Side-chain substitutions in a minibinder against a putative acetyltransferase

The target was a putative acetyltransferase from Hyphomicrobiales.

Target sequence: MSKVNIERARSADGAGIATIYLTATAKLGFLPRRHNAADMWHHFSTMPTQQETWVAKHNGRIAAFLAISAGRPNWIDHLYVHPSAQNKNLGALLLDQAKISAPHGFQLWTFRQNRGAQRFYRRHGLTIAERTDGRRNEEHLADLRYVWRPTKGL

Starting binder sequence: MRLEELQKILDELQKITFKNEEDKKLFKHHIENLKKEVEALKKGKDQIEALFSVDLIPDTKEEAELILNAMIEYLQKKLKELKEEQKQ

Modelled complex:
Amino acid sequence: MSKVNIERARSADGAGIATIYLTATAKLGFLPRRHNAADMWHHFSTMPTQQETWVAKHNGRIAAFLAISAGRPNWIDHLYVHPSAQNKNLGALLLDQAKISAPHGFQLWTFRQNRGAQRFYRRHGLTIAERTDGRRNEEHLADLRYVWRPTKGL
Amino acid sequence: MRLEELQKILDELQKITFKNEEDKKLFKHHIENLKKEVEALKKGKDQIEALFSVDLIPDTKEEAELILNAMIEYLQKKLKELKEEQKQ
């Protein structure tokens, strides 16, 4: 019987978070360049001590993570699911946690080429607030800013 | 071979005196993970099985290599930095 638990990430989850990031982004064919691998490992493996981070564990194994930072509204900086754990609703469960953590709303960037993420966010009630040509991001790829706002309890 | 490389990193990390609590906490987990990985490899497990023992789930040998290379490179860089700090 499958069990999914959503937990606040701890330092011990750092290696798993780095692994999910590296494996998930390696599958993205549109990224023109990325940071040095050691720098990425450092950033993601220390993330639980640096910002609000949540993990989805499937049968006790880390399979997805969510990182939130301050903003008006709050930012989702990262939401990644390990490729082998797709179609287990882990992204939706983590997005539900983001709605709990940031009940007044949140925002995020996704690349225009990431059509799967766009469908996912649209399905879960996010709308496009901004479109850019990507001049300001490191990848120089056009991106979209999505926003979630709570619905009035009707 | 990965085993020899990982064993060397583990041995060197265990000799470090960490000066701040954040590094001490972080590297405690790195050392624990390395011990499990090294033990698994010594028992004849392949790289995928060894990563599994530390709650990492690579789908392929290529993913396992990506993860190991990133981790090894990071730890080697950090070891160099930590050793320089101890010379002062």

All structures and binding outcomes described here were predicted by computation, and none was measured.

The first design changed binder Leu56 to Phe, Ala70 to Gly, Glu73 to Leu and Lys77 to Arg. Leu56 had rested on target Ala15 and Thr19, Ala70 on target Ala37 and Glu73 on target Ala38, while Lys77 formed a salt bridge with target Asp39. The predicted binding outlook was negative, and the starting sequence remained the parent, the basis for further substitutions. No reliable bound arrangement emerged. Phenylalanine may have crowded the interface, or glycine loosened its helix.

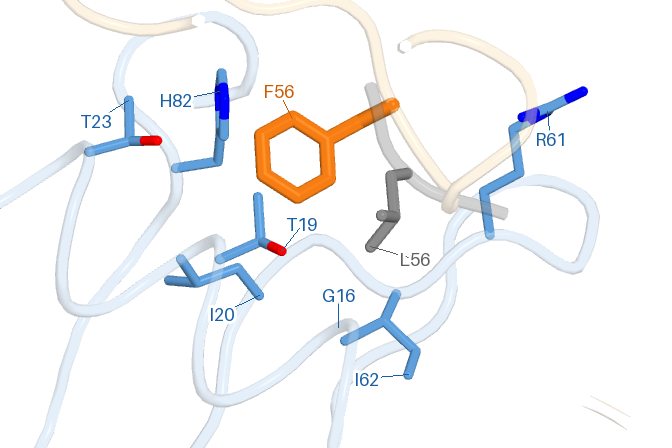
Leu56 to Phe near target Thr19 and His82, with the old side chain gray, the new one orange and target residues blue. In every panel, a dashed line is a polar contact in that particular model; the text follows the consensus of the predictions, so the two can differ.

The next design combined Ile57 to Leu with Tyr74 to Phe. Ile57 had contacted target Arg61 and hydrogen-bonded through its backbone to target His82. Tyr74 lay against target Ala38, Trp41 and His42, hydrogen-bonding to the last. The computed call was that binding went up, and this became the parent. Phe74 kept the packing without the hydrogen bond, suggesting that the ring mattered more than the hydroxyl. Leu57 only grazed target His82 and Ser84, and binder His30 gained a hydrogen bond to target Trp41. Neither substitution could be credited alone.

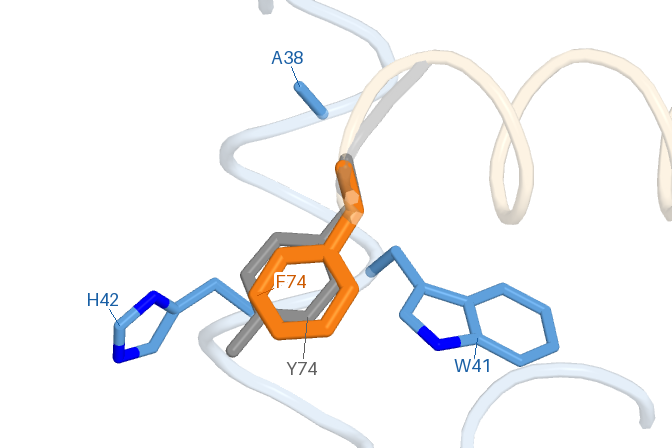
Tyr74 to Phe beside target Ala38, Trp41 and His42.

Glu5 to Gln was paired with Asp55 to Glu. Glu5 had no lasting target contact, whereas Asp55 touched target Arg61 and Ile62 and hydrogen-bonded to the Ile62 backbone. Against the parent, the pair was predicted to give a better binder, and both were kept. Gln5 stayed off the interface. Glu55 instead packed against and hydrogen-bonded to target His58, perhaps owing to its longer reach.

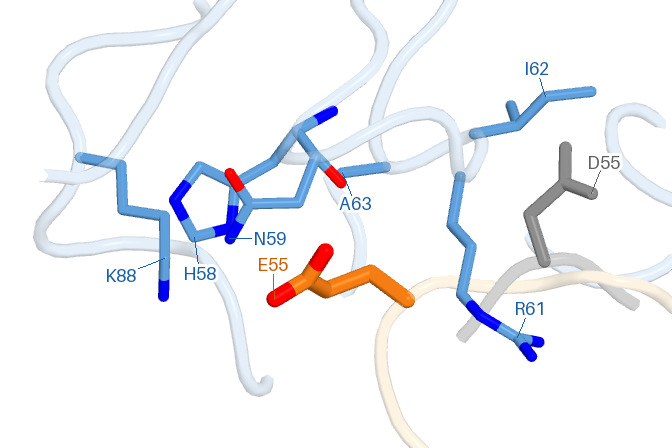
Asp55 to Glu near target His58, Arg61 and Ile62, with the old binder laid onto the new pose.

His29 to Ser and Phe74 to Trp replaced the residues covering target Ser11 and Ala12, and target Ala38, Trp41 and His42, respectively. The likely effect was that predicted binding became neither stronger nor weaker, so the parent stood. Ser29 hydrogen-bonded to the backbone of target Ala12 but left Ser11. Trp74 preserved the packing and hydrogen-bonded to target His42, while binder Leu26 lost target Thr46. Gains and losses may have cancelled.

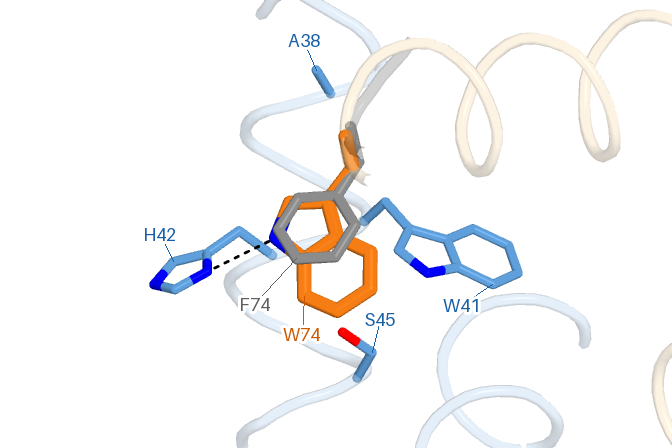
Phe74 to Trp beside target Ala38, Trp41 and His42.

Leu26 to Phe enlarged a side chain lying on target Thr46. Owing to this substitution, the modelled complex weakened, and the parent was retained. The ring reached target Ser45 as well as Thr46, so the contacts did not explain the decline.

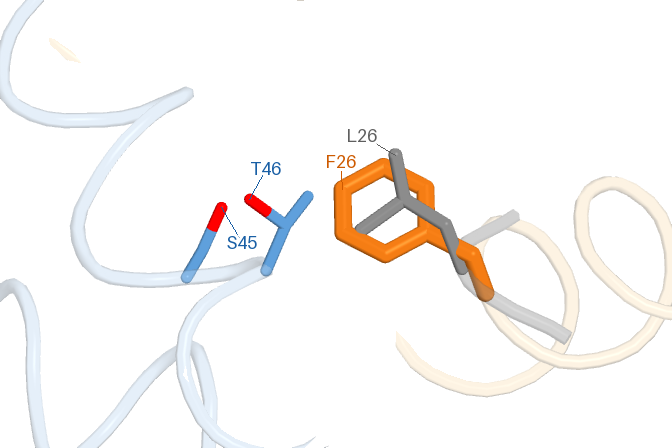
Leu26 to Phe beside target Ser45 and Thr46.

Leu75 to Tyr altered a helical position with no persistent target contact. This variant's predicted binding was weaker than the parent's, and it was set aside. Tyr75 did not engage the target either, but binder His30 lost its hydrogen bond to target Trp41, and binder Phe74 lost target Ala38. The bulkier residue may have disturbed the binder's own packing.

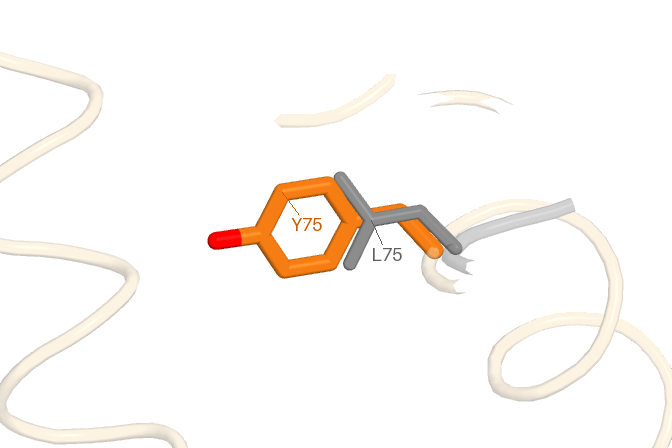
Leu75 to Tyr, with no target residue close enough to be drawn.

Glu55 to Phe removed the loop's hydrogen-bond partner for target His58, and Lys78 to Glu reversed a charge outside the interface. The predicted outlook was strongly negative, and neither was kept. The binder found no dependable placement. A large ring may have fitted the loop poorly, although the charge reversal could also have contributed.

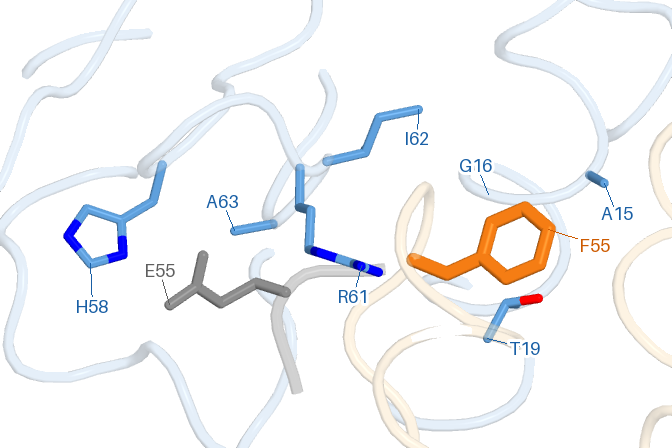
Glu55 to Phe near target His58, Arg61 and Ile62, with the variant laid onto the parent's pose.

Glu22 to Asp shortened a residue hydrogen-bonded to target Gln50, while Met71 to Asn replaced one packed against target Trp41. The computed call was that binding fell sharply, leaving the parent in place. No credible complex was obtained. Aspartate may have been too short to reach the glutamine, and asparagine too small and polar to cover the indole.

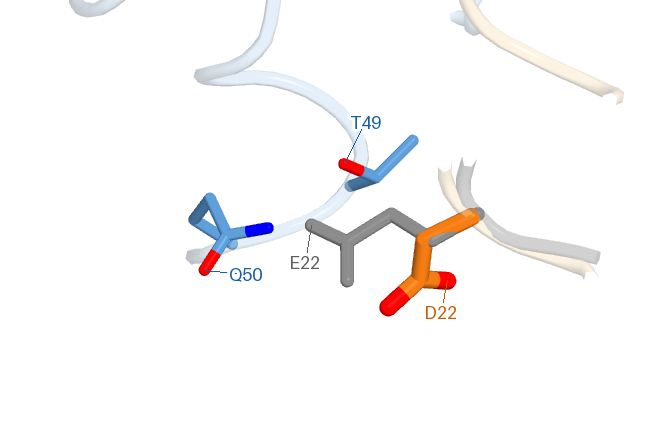
Glu22 to Asp near target Thr49 and Gln50, with the variant laid onto the parent's pose.

Leu26 to Phe was then combined with Phe52 to Arg, Glu55 to Gly and Asn69 to Asp. In the parent, Leu26 touched target Thr46, Phe52 target Trp41 and Glu55 target His58, while Asn69 had no steady partner. The set was predicted to make a better binder and became the parent. The binder shifted on the target. Phe26 again covered target Ser45 and Thr46, Arg52 and Gly55 brushed target Arg61, and Asp69 remained unengaged. Binder Leu56 now met target Ala15, and Leu57 met target Arg61 and Ala63. Glycine's flexibility may have let the loop settle. Since Phe26 alone had been unfavorable, its companions probably either outweighed it or changed its setting.

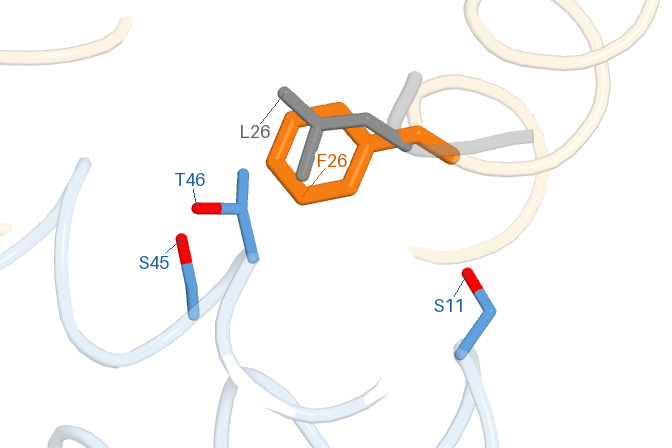
Leu26 to Phe near target Ser11, Ser45 and Thr46.

Phe26 to Asn and Phe74 to Tyr altered the rings lying on target Ser45 and Thr46 and on target Ala38, Trp41 and His42. The likely effect was that predicted binding became much weaker, and the parent stayed. No trustworthy pose was found. Tyrosine had been accommodated at position 74 in the starting design, which made lost nonpolar packing at 26 a plausible, though unisolated, cause.

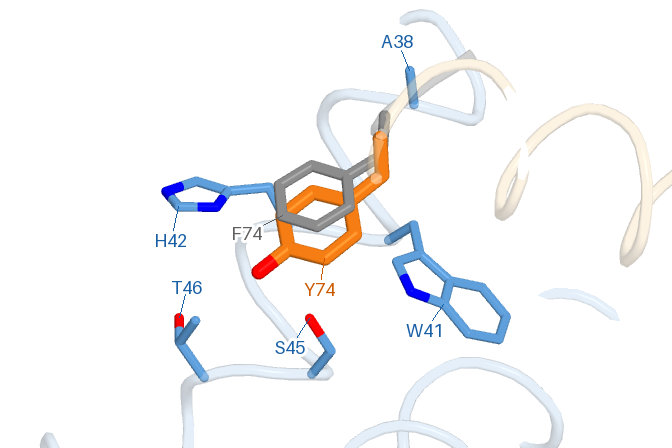
Phe74 to Tyr near target Ala38, Trp41 and His42.

Lys25 to Glu and Asp46 to Ser changed binder residues that lacked stable target contacts. With these substitutions the modelled complex strengthened, and both were carried forward. Glu25 barely reached target Ser11, and Ser46 stayed clear. Binder Glu63 exchanged a salt bridge with target Lys27 for a hydrogen bond to target His82, while binder Ile67 and Ala70 lost target Thr23 and Ala37, respectively. These contacts offered no clear explanation.

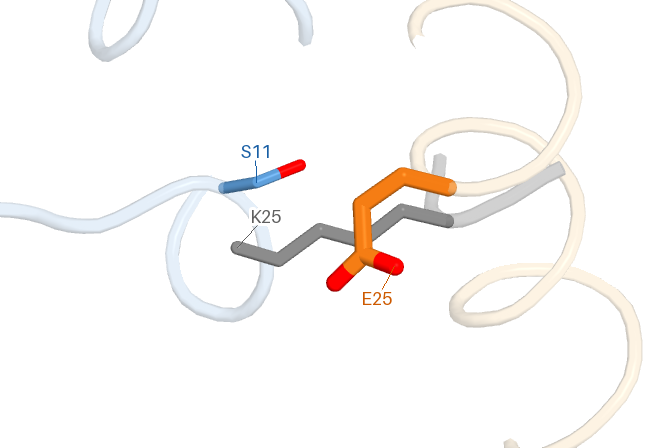
Lys25 to Glu near target Ser11.

Another design carried Gln14 to Lys, His29 to Asn, Asp59 to Met and Phe74 to Tyr. Gln14 had no regular partner, His29 covered target Ser11 and Ala12, Asp59 hydrogen-bonded to target Ser84, and Phe74 lay on target Ala38, Trp41 and His42. This variant's computed binding was far weaker than the parent's, and it was dropped. Lys14 remained unengaged and Tyr74 kept the packing, but Asn29 held only Ala12, and Met59 touched Ser84 without a hydrogen bond. Binder His30 also lost its bond to target Trp41. These polar losses may have outweighed packing regained elsewhere.

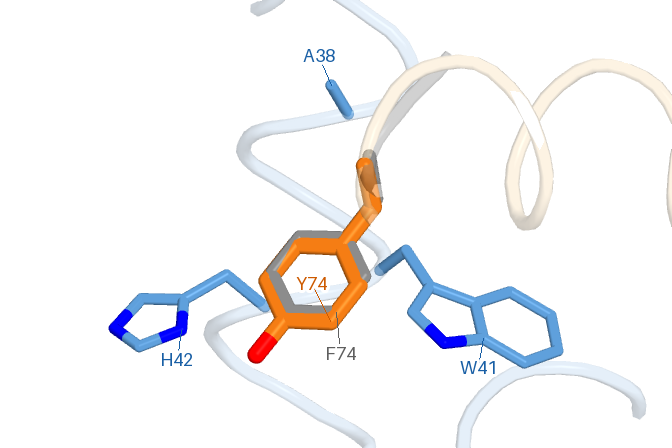
Phe74 to Tyr beside target Ala38, Trp41 and His42.

Asp59 to Asn removed the charge from the loop residue hydrogen-bonded to target Ser84. The predicted outlook was neutral, and the parent kept its aspartate. Asn59 preserved the bond, suggesting that the serine needed a polar partner but not a charged one.

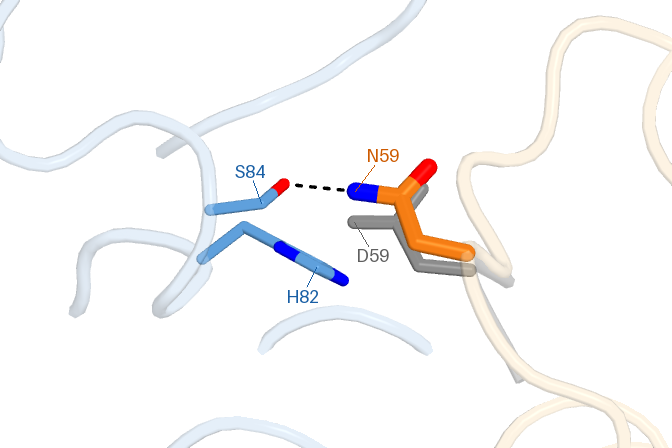
Asp59 to Asn near target His82 and Ser84.

Phe26 to Asp, Leu57 to Trp, Glu73 to Val and Phe74 to Tyr were made together. Phe26 had covered target Ser45 and Thr46, and Leu57 target Arg61, Ala63 and His82. Glu73 and Phe74 shared target Ala38, with Phe74 also on Trp41 and His42. The computed call was a steep drop in binding, and the parent stood. Asp26 disengaged, and binder His29 and His30 lost their contacts too, as though their helix had loosened from the target. Trp57 kept Arg61 and the backbone bond to His82 but lost Ala63. Val73 still touched Ala38, whereas Tyr74 did not. The damage was probably shared.

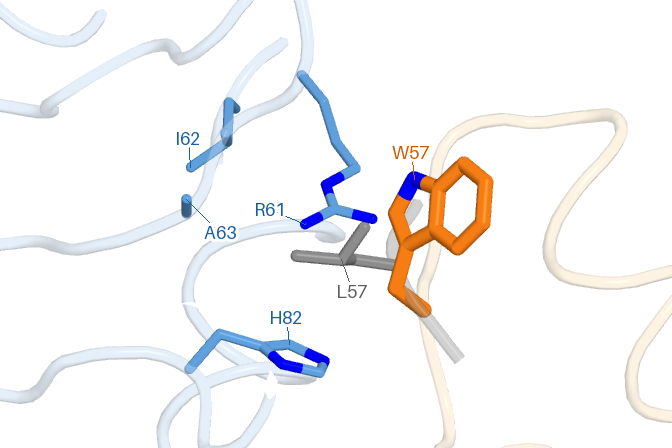
Leu57 to Trp near target Arg61, Ala63 and His82.

Pro58 to Val replaced a loop residue with no consistent target contact. Against the parent, it was predicted to give a better binder, and it was adopted. Val58 only skimmed target Thr19, but binder Ile67 gained target Leu22 and Thr23, and binder Ala70 regained target Ala37. Removing proline's backbone constraint may have let the following helix seat more closely.

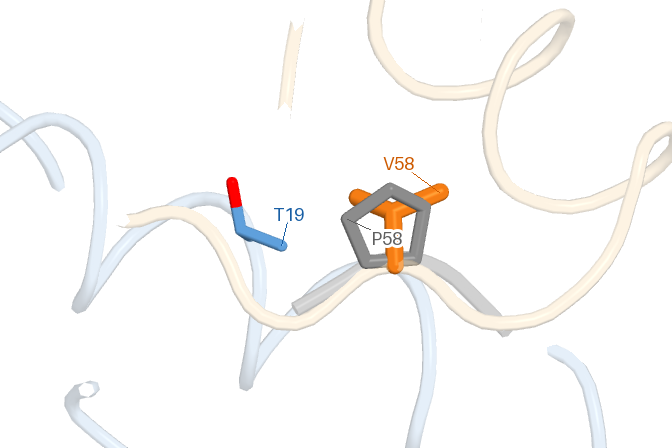
Pro58 to Val near target Thr19.

Phe26 to Leu and Leu57 to Val reduced the side chains on target Ser45 and Thr46 and on target Arg61, Ala63 and His82. The likely effect was that predicted binding stayed essentially unchanged, so the parent was retained. Leu26 kept only Thr46, while Val57 preserved the leucine's contacts, including the backbone bond to His82. Binder Glu25 and His29 gained hydrogen bonds to target Ser11, possibly compensating for lost packing.

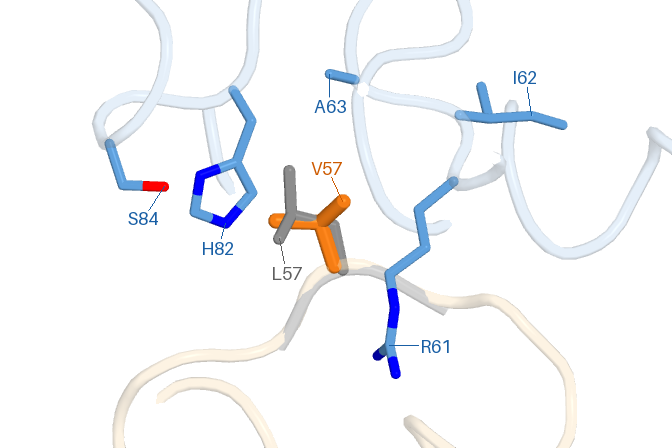
Leu57 to Val near target Arg61, Ala63 and His82.

The best design overall was the parent produced by Pro58 to Val. It had a confidently modelled interface and was predicted to bind far better than the starting design.

Final binder sequence: MRLEQLQKILDELQKITFKNEEDKEFFKHHIENLKKEVEALKKGKSQIEALRSVGLLVDTKEEAELILDAMIEFLQKKLKELKEEQKQ

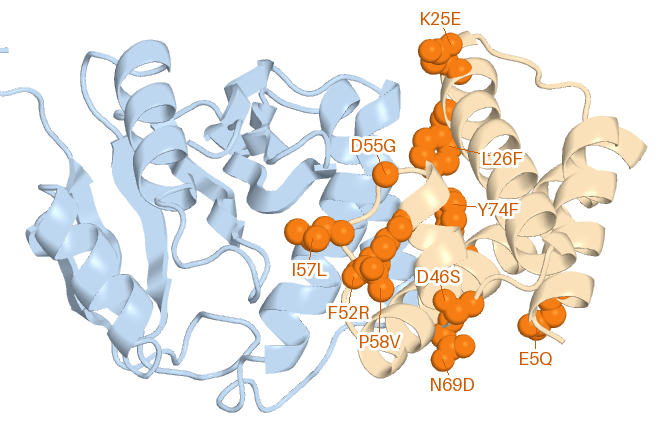
The final complex, with the target pale blue, the binder pale orange and side chains that differ from the start as orange spheres.

The predictions favored nonpolar cover around target Trp41, supplied by binder Ile67, Ala70, Met71 and Phe74, with Leu66 and Ile67 extending it to target Leu22. Position 74 suited phenylalanine, and tryptophan appeared tolerable. On another binder helix, they favored leucine or phenylalanine at 26 against target Thr46, with Glu22 and His30 hydrogen-bonding to target Gln50 and Trp41. In the loop, they favored a modest aliphatic residue at 57 against target Arg61, Ala63 and His82, valine over proline at 58, and aspartate or asparagine at 59 for target Ser84.

Tyrosine at 75 was disfavored even without touching the target. Aromatic bulk at 55 to 57, small polar residues at 26 or 71, methionine at 59 and a return to tyrosine at 74 all accompanied weaker predicted binding. They appeared only alongside other substitutions, so each was a reason for caution rather than an established cause.